Mutating a nanobody against a Hymenobacter carrier domain-containing protein

The target, a carrier domain-containing protein from Hymenobacter: MLPIQQQVYSYLPIRSTFTTKLASSSRFSEDLGMDQTDFFELVIRLENLYHVRIPDIELEQVRTADQLISCLNDQVVGQRWGCSLLMA

The starting nanobody, numbered sequentially along its chain: QVQLVESGGGLVQAGGSLRLSCAASGSSFTILVVGWYRQAPGKQRDFLAVININGDIDYADSVKGRFTISRDNAKNTAYLQMNSLKVEDTAVYYCAALVWSSDVGLYWGQGTQVTVSS

Folding the sequences together gives this model.
Amino acid sequence: MLPIQQQVYSYLPIRSTFTTKLASSSRFSEDLGMDQTDFFELVIRLENLYHVRIPDIELEQVRTADQLISCLNDQVVGQRWGCSLLMA
Amino acid sequence: QVQLVESGGGLVQAGGSLRLSCAASGSSFTILVVGWYRQAPGKQRDFLAVININGDIDYADSVKGRFTISRDNAKNTAYLQMNSLKVEDTAVYYCAALVWSSDVGLYWGQGTQVTVSS
Repeated sequence: MLPIQQQVYSYLPIRSTFTTKLASSSRFSEDLGMDQTDFFELVIRLENLYHVRIPDIELEQVRTADQLISCLNDQVVGQRWGCSLLMA
Repeated sequence: QVQLVESGGGLVQAGGSLRLSCAASGSSFTILVVGWYRQAPGKQRDFLAVININGDIDYADSVKGRFTISRDNAKNTAYLQMNSLKVEDTAVYYCAALVWSSDVGLYWGQGTQVTVSS
């Protein structure tokens, strides 16, 4: 299976508003033009792929691909802390 | 760098079929997701279909049942089979892909014209 970072990118909706320079720090709403429905579709597909669930309160803090990758990585590798990057 | 080139466009009568190809070229890359889009004169670019590296597929409601997206990873090529074409399908068709090499990049093809005559 591809690394988590590449799997996050594999579910992004391609929009004409995407820049040619996509980065993990890109913000889903402001930089990638994703509305709330787009974001939850992305999350649901990733949760299903990895058989994990990210708590809704932690998802409310996610703005960028980096943050989502961190949340998924913590859930998939079974670490004790959730999206601790967002709380730090 | 990666280049995307569409082919297979042309003139077709209503009710006909066309198969578009989107060939990716470059050194050492992986296509994470590839999609097809179209733009008629004076309109915004519309999403048509997408397939990712895991085989997950979505279609726009307007083309579901008539268009089929597929990909051949060995050839780094995506296809759009368009059946039951209507005059309203007349547009420039574009492919776009998110591609991984050493980082992720977004690439668009230059487009191929599809003209459906009645």

All structures and binding effects here are inferred by computation, not observed.

1. Q: In the binder's CDR2, Asp56 hydrogen-bonds to target Tyr11, while Gly105 in CDR3 has no steady contact. What do Asp56Tyr and Gly105Tyr do? A: The pair is computed to be favorable and becomes the baseline. Tyr56 lies against target Tyr11 and Arg45, Tyr105 against Thr20 and Lys21, and binder Asp103 gains a salt bridge to Lys21. The rings probably help by covering more surface.

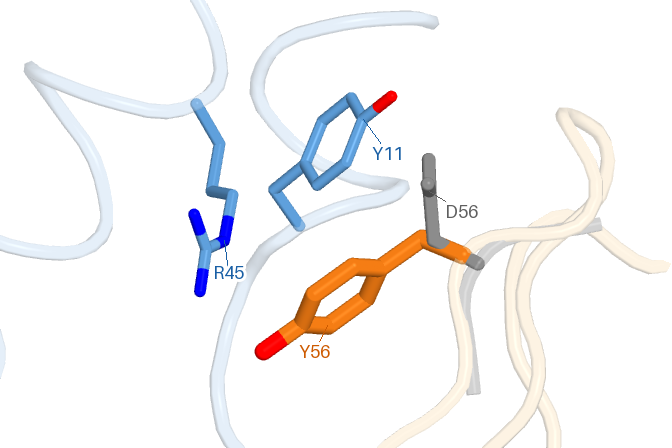
Asp56Tyr beside target Tyr11 and Arg45, with the old side chain gray, the new one orange and target residues blue. Each close-up shows one of several predicted models, with close polar atoms joined by dashes; the text follows the consensus of the predictions, so the two can differ.

2. Q: In CDR3, Val104 touches target Tyr9 and Leu22, and Leu106 touches Phe18 and Thr20. Their backbones hydrogen-bond to Leu22 and Thr20, respectively. How do Val104Gln and Leu106Tyr fare? A: The variant is a much poorer predicted binder. Both new residues hydrogen-bond to the target's Leu22 backbone, but the original backbone pairing disappears and the binder shifts, a likely cause.

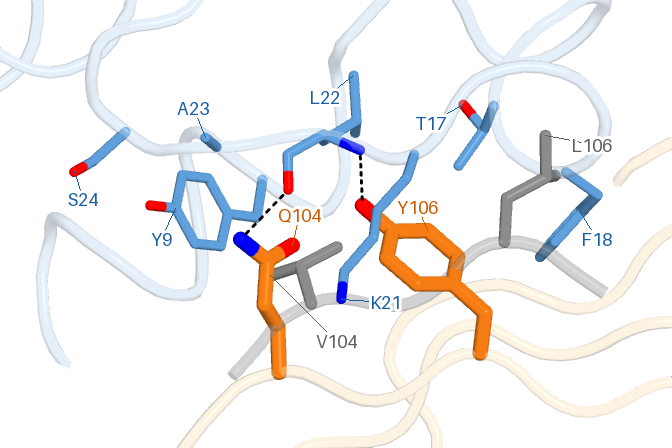
Val104Gln and Leu106Tyr near target Tyr9, Phe18 and Leu22.

3. Q: Asn54 in CDR2 hydrogen-bonds to target Gln7 and Tyr11, and Tyr105 covers Thr20 and Lys21. What follows from Asn54Pro with Tyr105Gly? A: This step is computed to be strongly unfavorable. Pro54 touches target Tyr11 without either hydrogen bond, and Gly105 loses steady contact. Either loss could be responsible.

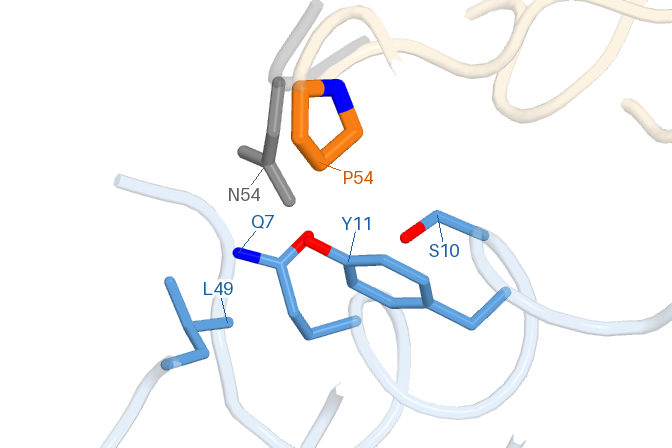
Asn54Pro near target Gln7 and Tyr11.

4. Q: Leu32 in CDR1 rests on target Gln6 and Ser10, near Asn54's bonds to Gln7 and Tyr11. What about Leu32Tyr with Asn54Trp? A: The result is a far poorer predicted binder. It cannot be placed reliably on the target, so contacts offer no explanation.

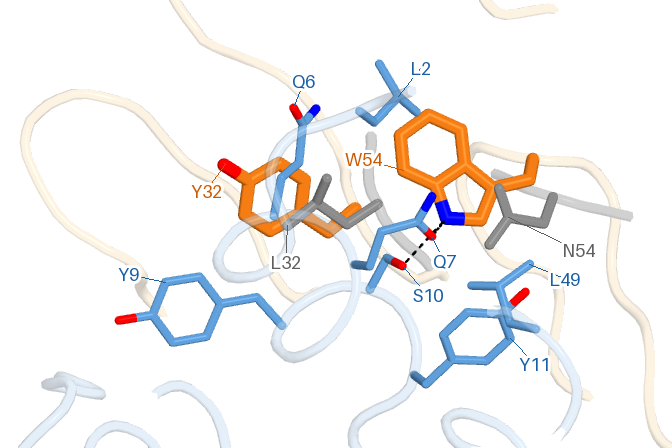
Leu32Tyr and Asn54Trp with target Gln6, Gln7, Ser10 and Tyr11.

5. Q: Leu32 meets target Gln6 and Ser10, and Val104 meets Tyr9 and Leu22. How do Leu32His and Val104Met compare? A: Together they are computed to be unfavorable. His32 hydrogen-bonds to target Gln6 and Ser10, and Met104 keeps valine's contacts. However, binder Asn52, Leu98 and Trp100 each lose a contact, perhaps outweighing the new bonds.

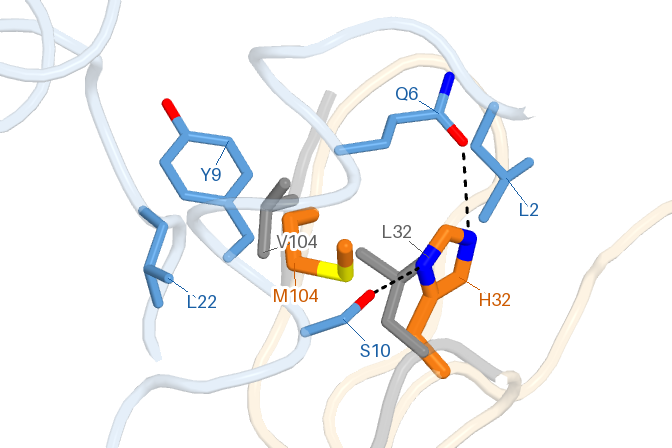
Leu32His and Val104Met near target Gln6, Tyr9, Ser10 and Leu22.

6. Q: Trp100 in CDR3 leans on target Gln5 and Gln6, and Asn54 bonds to Gln7 and Tyr11. What do Asn54Pro and Trp100Phe bring? A: They give a much poorer predicted binder. The smaller Phe100 reaches only target Gln6, and proline again forfeits both hydrogen bonds, probably weakening the hold on this helix.

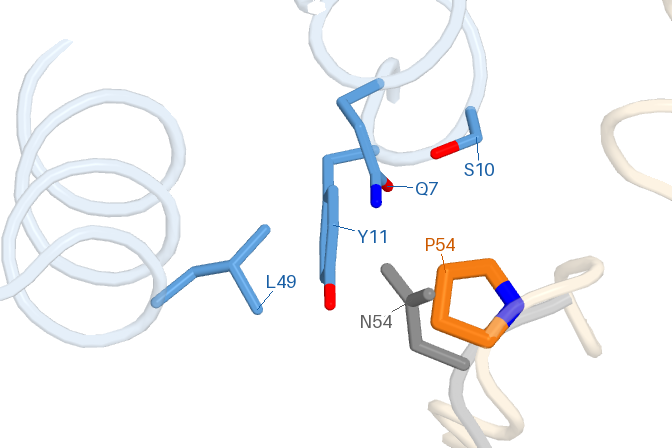
Asn54Pro beside target Gln7, Ser10 and Tyr11.

7. Q: Gly35 in CDR1 grazes target Ile14, and Tyr105 lies on Thr20 and Lys21. What happens with Gly35Pro and Tyr105Gln? A: The combination is computed to be unfavorable. Pro35 contacts target Ile14, but the binder moves and its Tyr37 and Ala96 leave that residue. Gln105 finds no steady partner, suggesting that a ring suits this position better.

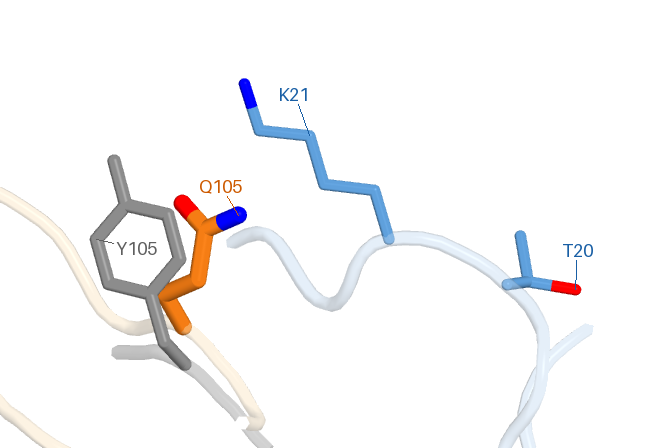
Tyr105Gln near target Thr20 and Lys21.

8. Q: Asn54 bonds to target Gln7 and Tyr11, and Leu106 sits on Phe18 and Thr20. How do Asn54His and Leu106Phe perform? A: This variant is a far poorer predicted binder. His54 bonds to target Gln7 and Ser10 but no longer to Tyr11, while Phe106 keeps Phe18 and loses the Thr20 backbone bond. The two effects cannot be separated here.

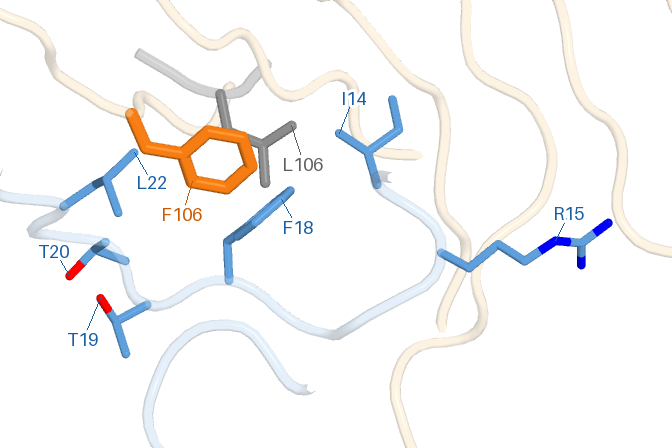
Leu106Phe among target Ile14, Phe18, Thr20 and Leu22.

9. Q: Leu98 in CDR3 nestles against target Leu12, Ile14 and Leu22, while Asn54 bonds to Gln7 and Tyr11. What comes of Asn54Lys with Leu98Asn? A: The mutations are computed to be highly unfavorable. No dependable binding arrangement emerges, though a polar amide plausibly fits poorly among three hydrophobic side chains.

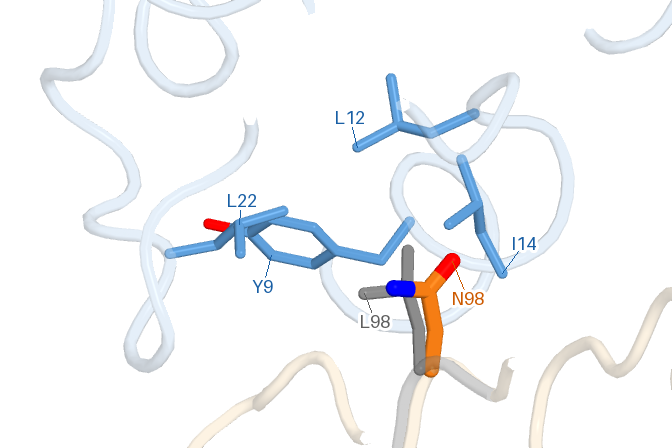
Leu98Asn laid onto the baseline's pose, near target Leu12, Ile14 and Leu22.

10. Q: In CDR2, Asn52 touches target Tyr11 and bonds to the Ser10 backbone, and Tyr56 spans Tyr11 and Arg45. What do Asn52Arg and Tyr56Phe change? A: They make a much poorer predicted binder. Arg52 adds a bond to the target's Leu12 backbone but brings positive charge near Arg45, where repulsion is likely. Phe56 retains only Arg45.

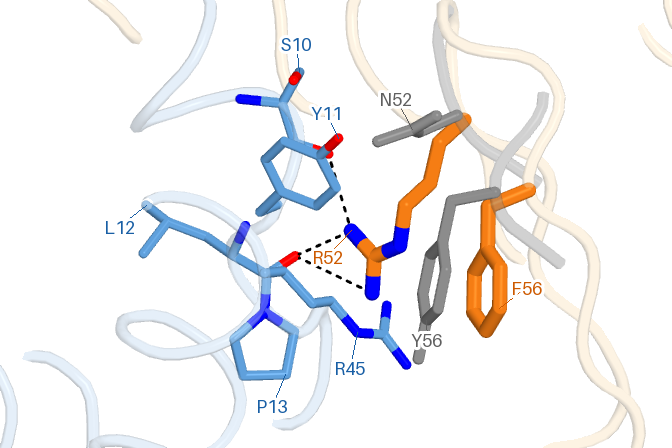
Asn52Arg and Tyr56Phe near target Ser10, Tyr11 and Arg45.

11. Q: Leu32 contacts target Gln6 and Ser10, and Leu106 contacts Phe18 and Thr20. What is the effect of Leu32Phe and Leu106Glu? A: It is computed to be strongly unfavorable. Phe32 additionally reaches target Leu2 and Tyr9, but Glu106 touches only Ile14 and loses the Thr20 backbone bond. Charge on this hydrophobic patch is probably costly.

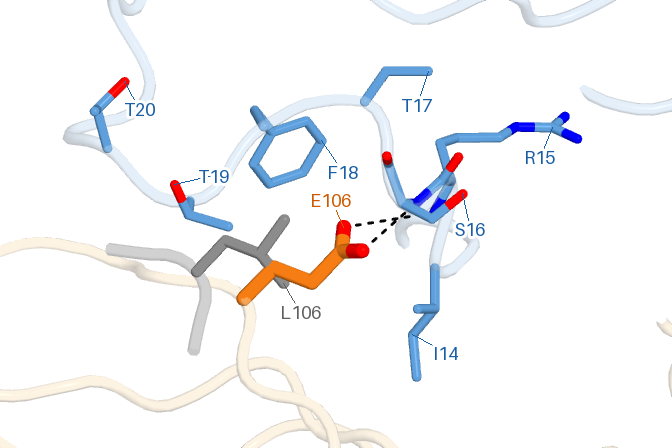
Leu106Glu near target Ile14, Phe18 and Thr20.

12. Q: Tyr56 rests on target Tyr11 and Arg45, and Asp103 in CDR3 pairs with Lys21. Where do Tyr56Lys and Asp103Asn lead? A: They lead to a poorer predicted binder. Lys56 keeps both contacts but places like charge beside target Arg45, a plausible penalty. Asn103 loses the salt bridge and only brushes Leu22.

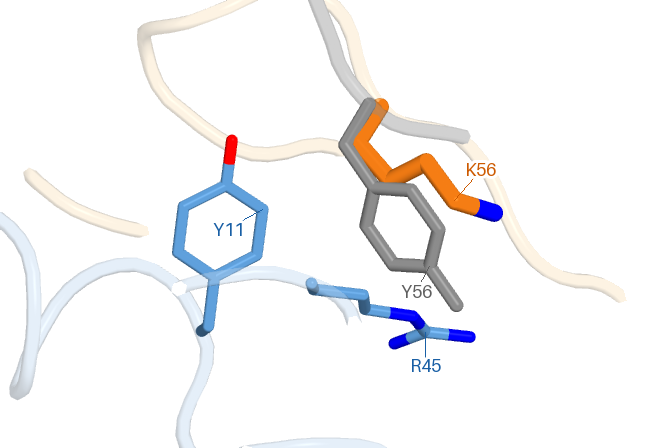
Tyr56Lys beside target Tyr11 and Arg45.

13. Q: Asn54 bonds to target Gln7 and Tyr11, and Tyr105 touches Thr20 and Lys21. How does Asn54Tyr fare with Tyr105Gly? A: The pairing is computed to be very unfavorable. Of the two hydrogen bonds, Tyr54 keeps only the one to target Gln7, and Gly105 has no lasting contact. The binder shifts, possibly because both footholds are disturbed.

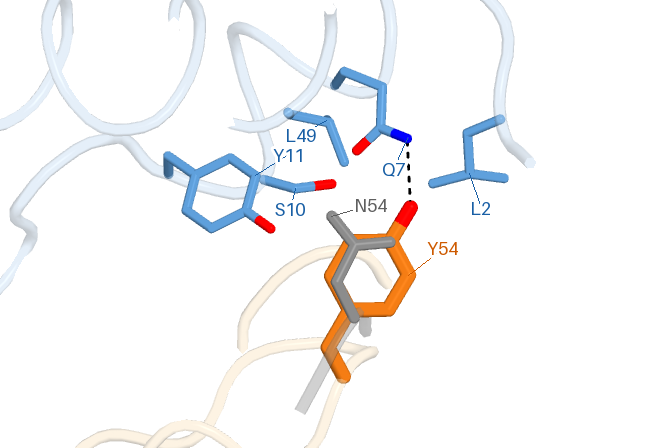
Asn54Tyr near target Gln7 and Tyr11.

14. Q: Val104 meets target Tyr9 and Leu22, and Leu106 meets Phe18 and Thr20. What do Val104Ala and Leu106Phe yield? A: The variant is a better predicted binder, and both mutations join the baseline. Ala104 keeps valine's contacts, Phe106 lies on target Ile14 and Leu22, and both backbone bonds survive. Alanine may make room for the ring, or step 8 may have suffered mainly from Asn54His.

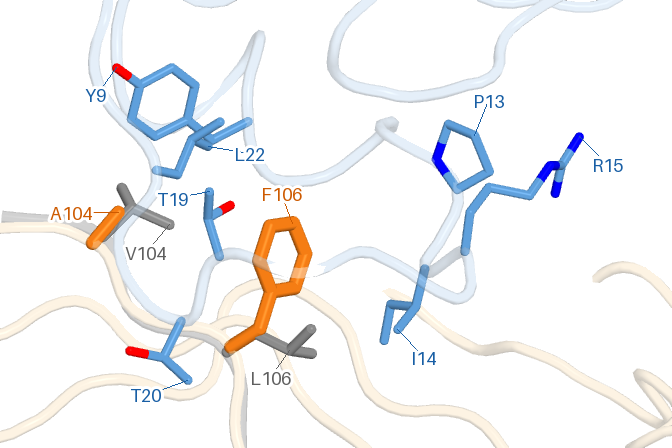
Val104Ala and Leu106Phe near target Tyr9, Ile14, Thr20 and Leu22.

15. Q: Leu32 now touches target Gln6, Tyr9 and Ser10, and Asp103 forms a salt bridge with Lys21. What about Leu32Ile and Asp103Tyr? A: This step is computed to be strongly unfavorable. Ile32 loses target Tyr9, and Tyr103 touches Lys21 without the charge pairing. These modest changes do not readily explain so large a drop.

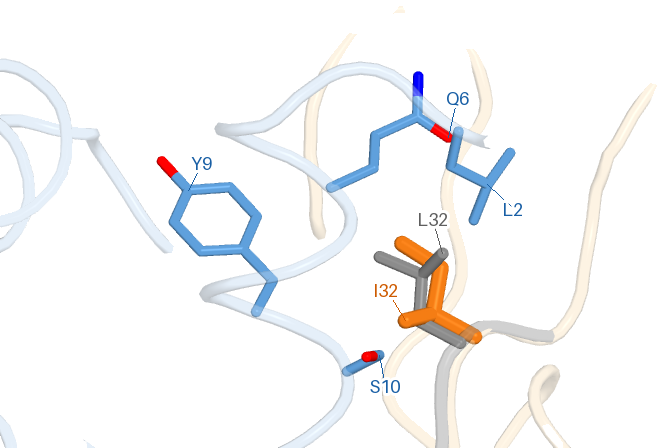
Leu32Ile near target Gln6, Tyr9 and Ser10.

16. Q: Val34 in CDR1 just brushes target Ile14, and Asp103 pairs with Lys21. What do Val34Ile and Asp103Gly do? A: They are computed to be about neutral, so the baseline stays. Neither new residue holds a steady contact, though binder Phe106 gains target Phe18. The salt bridge appears dispensable.

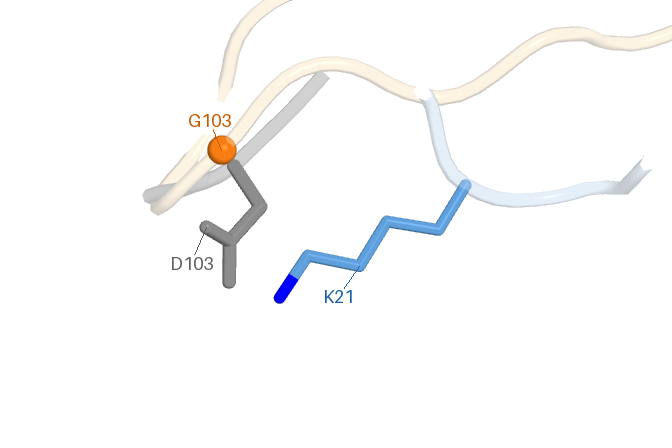
Asp103Gly beside target Lys21.

17. Q: Val33 in CDR1 rests on target Ser10, and Asp103 pairs with Lys21. How do Val33Asn and Asp103Asn compare? A: Predicted binding is essentially unchanged, and neither is kept. Asn33 bonds to the target backbone at Ser10 and Leu12, while Asn103 touches Lys21 without a salt bridge. The effects may cancel, or each may be small.

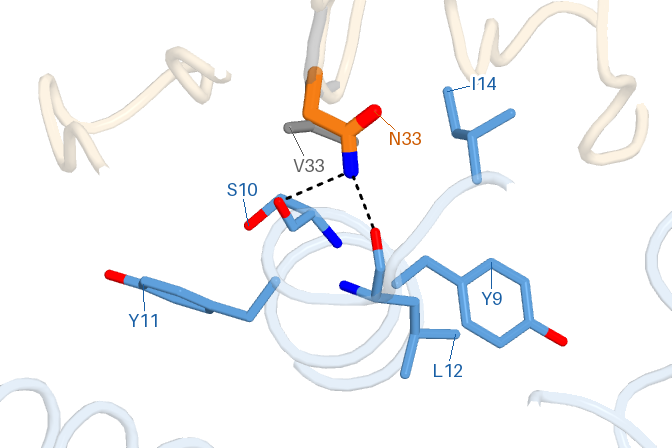
Val33Asn near target Ser10 and Leu12.

18. Q: Leu98 now contacts target Tyr9 and Leu22, and Asp103 pairs with Lys21. What results from Leu98Ile and Asp103Gly? A: The pair is computed to be favorable and enters the baseline. Ile98 reaches target Leu12, Ile14, Phe18 and Leu22, while Gly103 only skims Lys21. Since Asp103Gly was part of a neutral pair in step 16, fuller hydrophobic packing by isoleucine is the likelier reason.

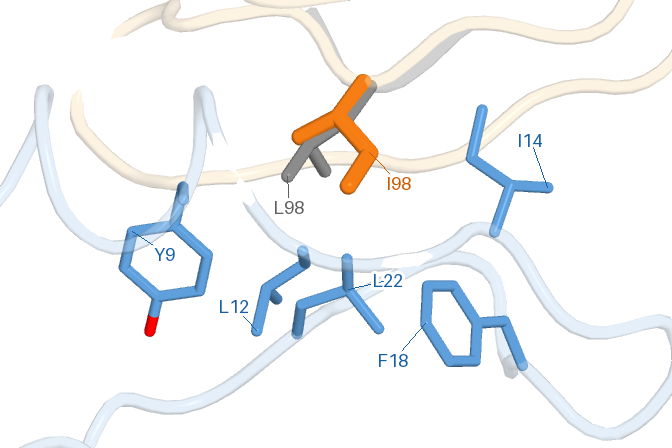
Leu98Ile among target Leu12, Ile14, Phe18 and Leu22.

The best design, a far better predicted binder than the start, carries Asp56Tyr, Leu98Ile, Asp103Gly, Val104Ala, Gly105Tyr and Phe106 in place of leucine: QVQLVESGGGLVQAGGSLRLSCAASGSSFTILVVGWYRQAPGKQRDFLAVININGYIDYADSVKGRFTISRDNAKNTAYLQMNSLKVEDTAVYYCAAIVWSSGAYFYWGQGTQVTVSS

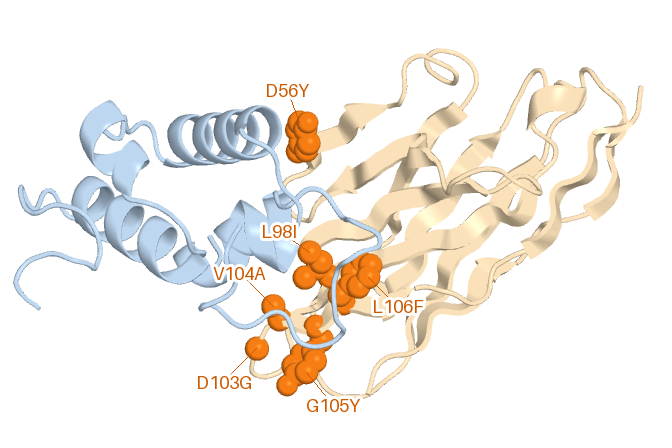
The whole final complex, with the target pale blue, the binder pale orange and the mutated side chains as orange spheres.

What does this target want? The predictions favor hydrophobic side chains, binder Ile98 and Phe106, against the patch formed by target Leu12, Ile14, Phe18 and Leu22. They favor a small Ala104 alongside, with the backbone bonds from binder positions 104 and 106 to target Leu22 and Thr20 intact. Tyrosine suits binder position 105, over target Thr20 and Lys21, and position 56, over Tyr11 and Arg45. Along the target's first helix, they favor keeping binder Leu32 and Trp100 for packing, and Asn52 and Asn54 for hydrogen bonds.

The predictions argue against positive charge near target Arg45, polar or charged groups at binder positions 98 and 106, and replacing Asn54, while the salt bridge to target Lys21 seems optional. Because every step combines two mutations, these single-position preferences remain inferences.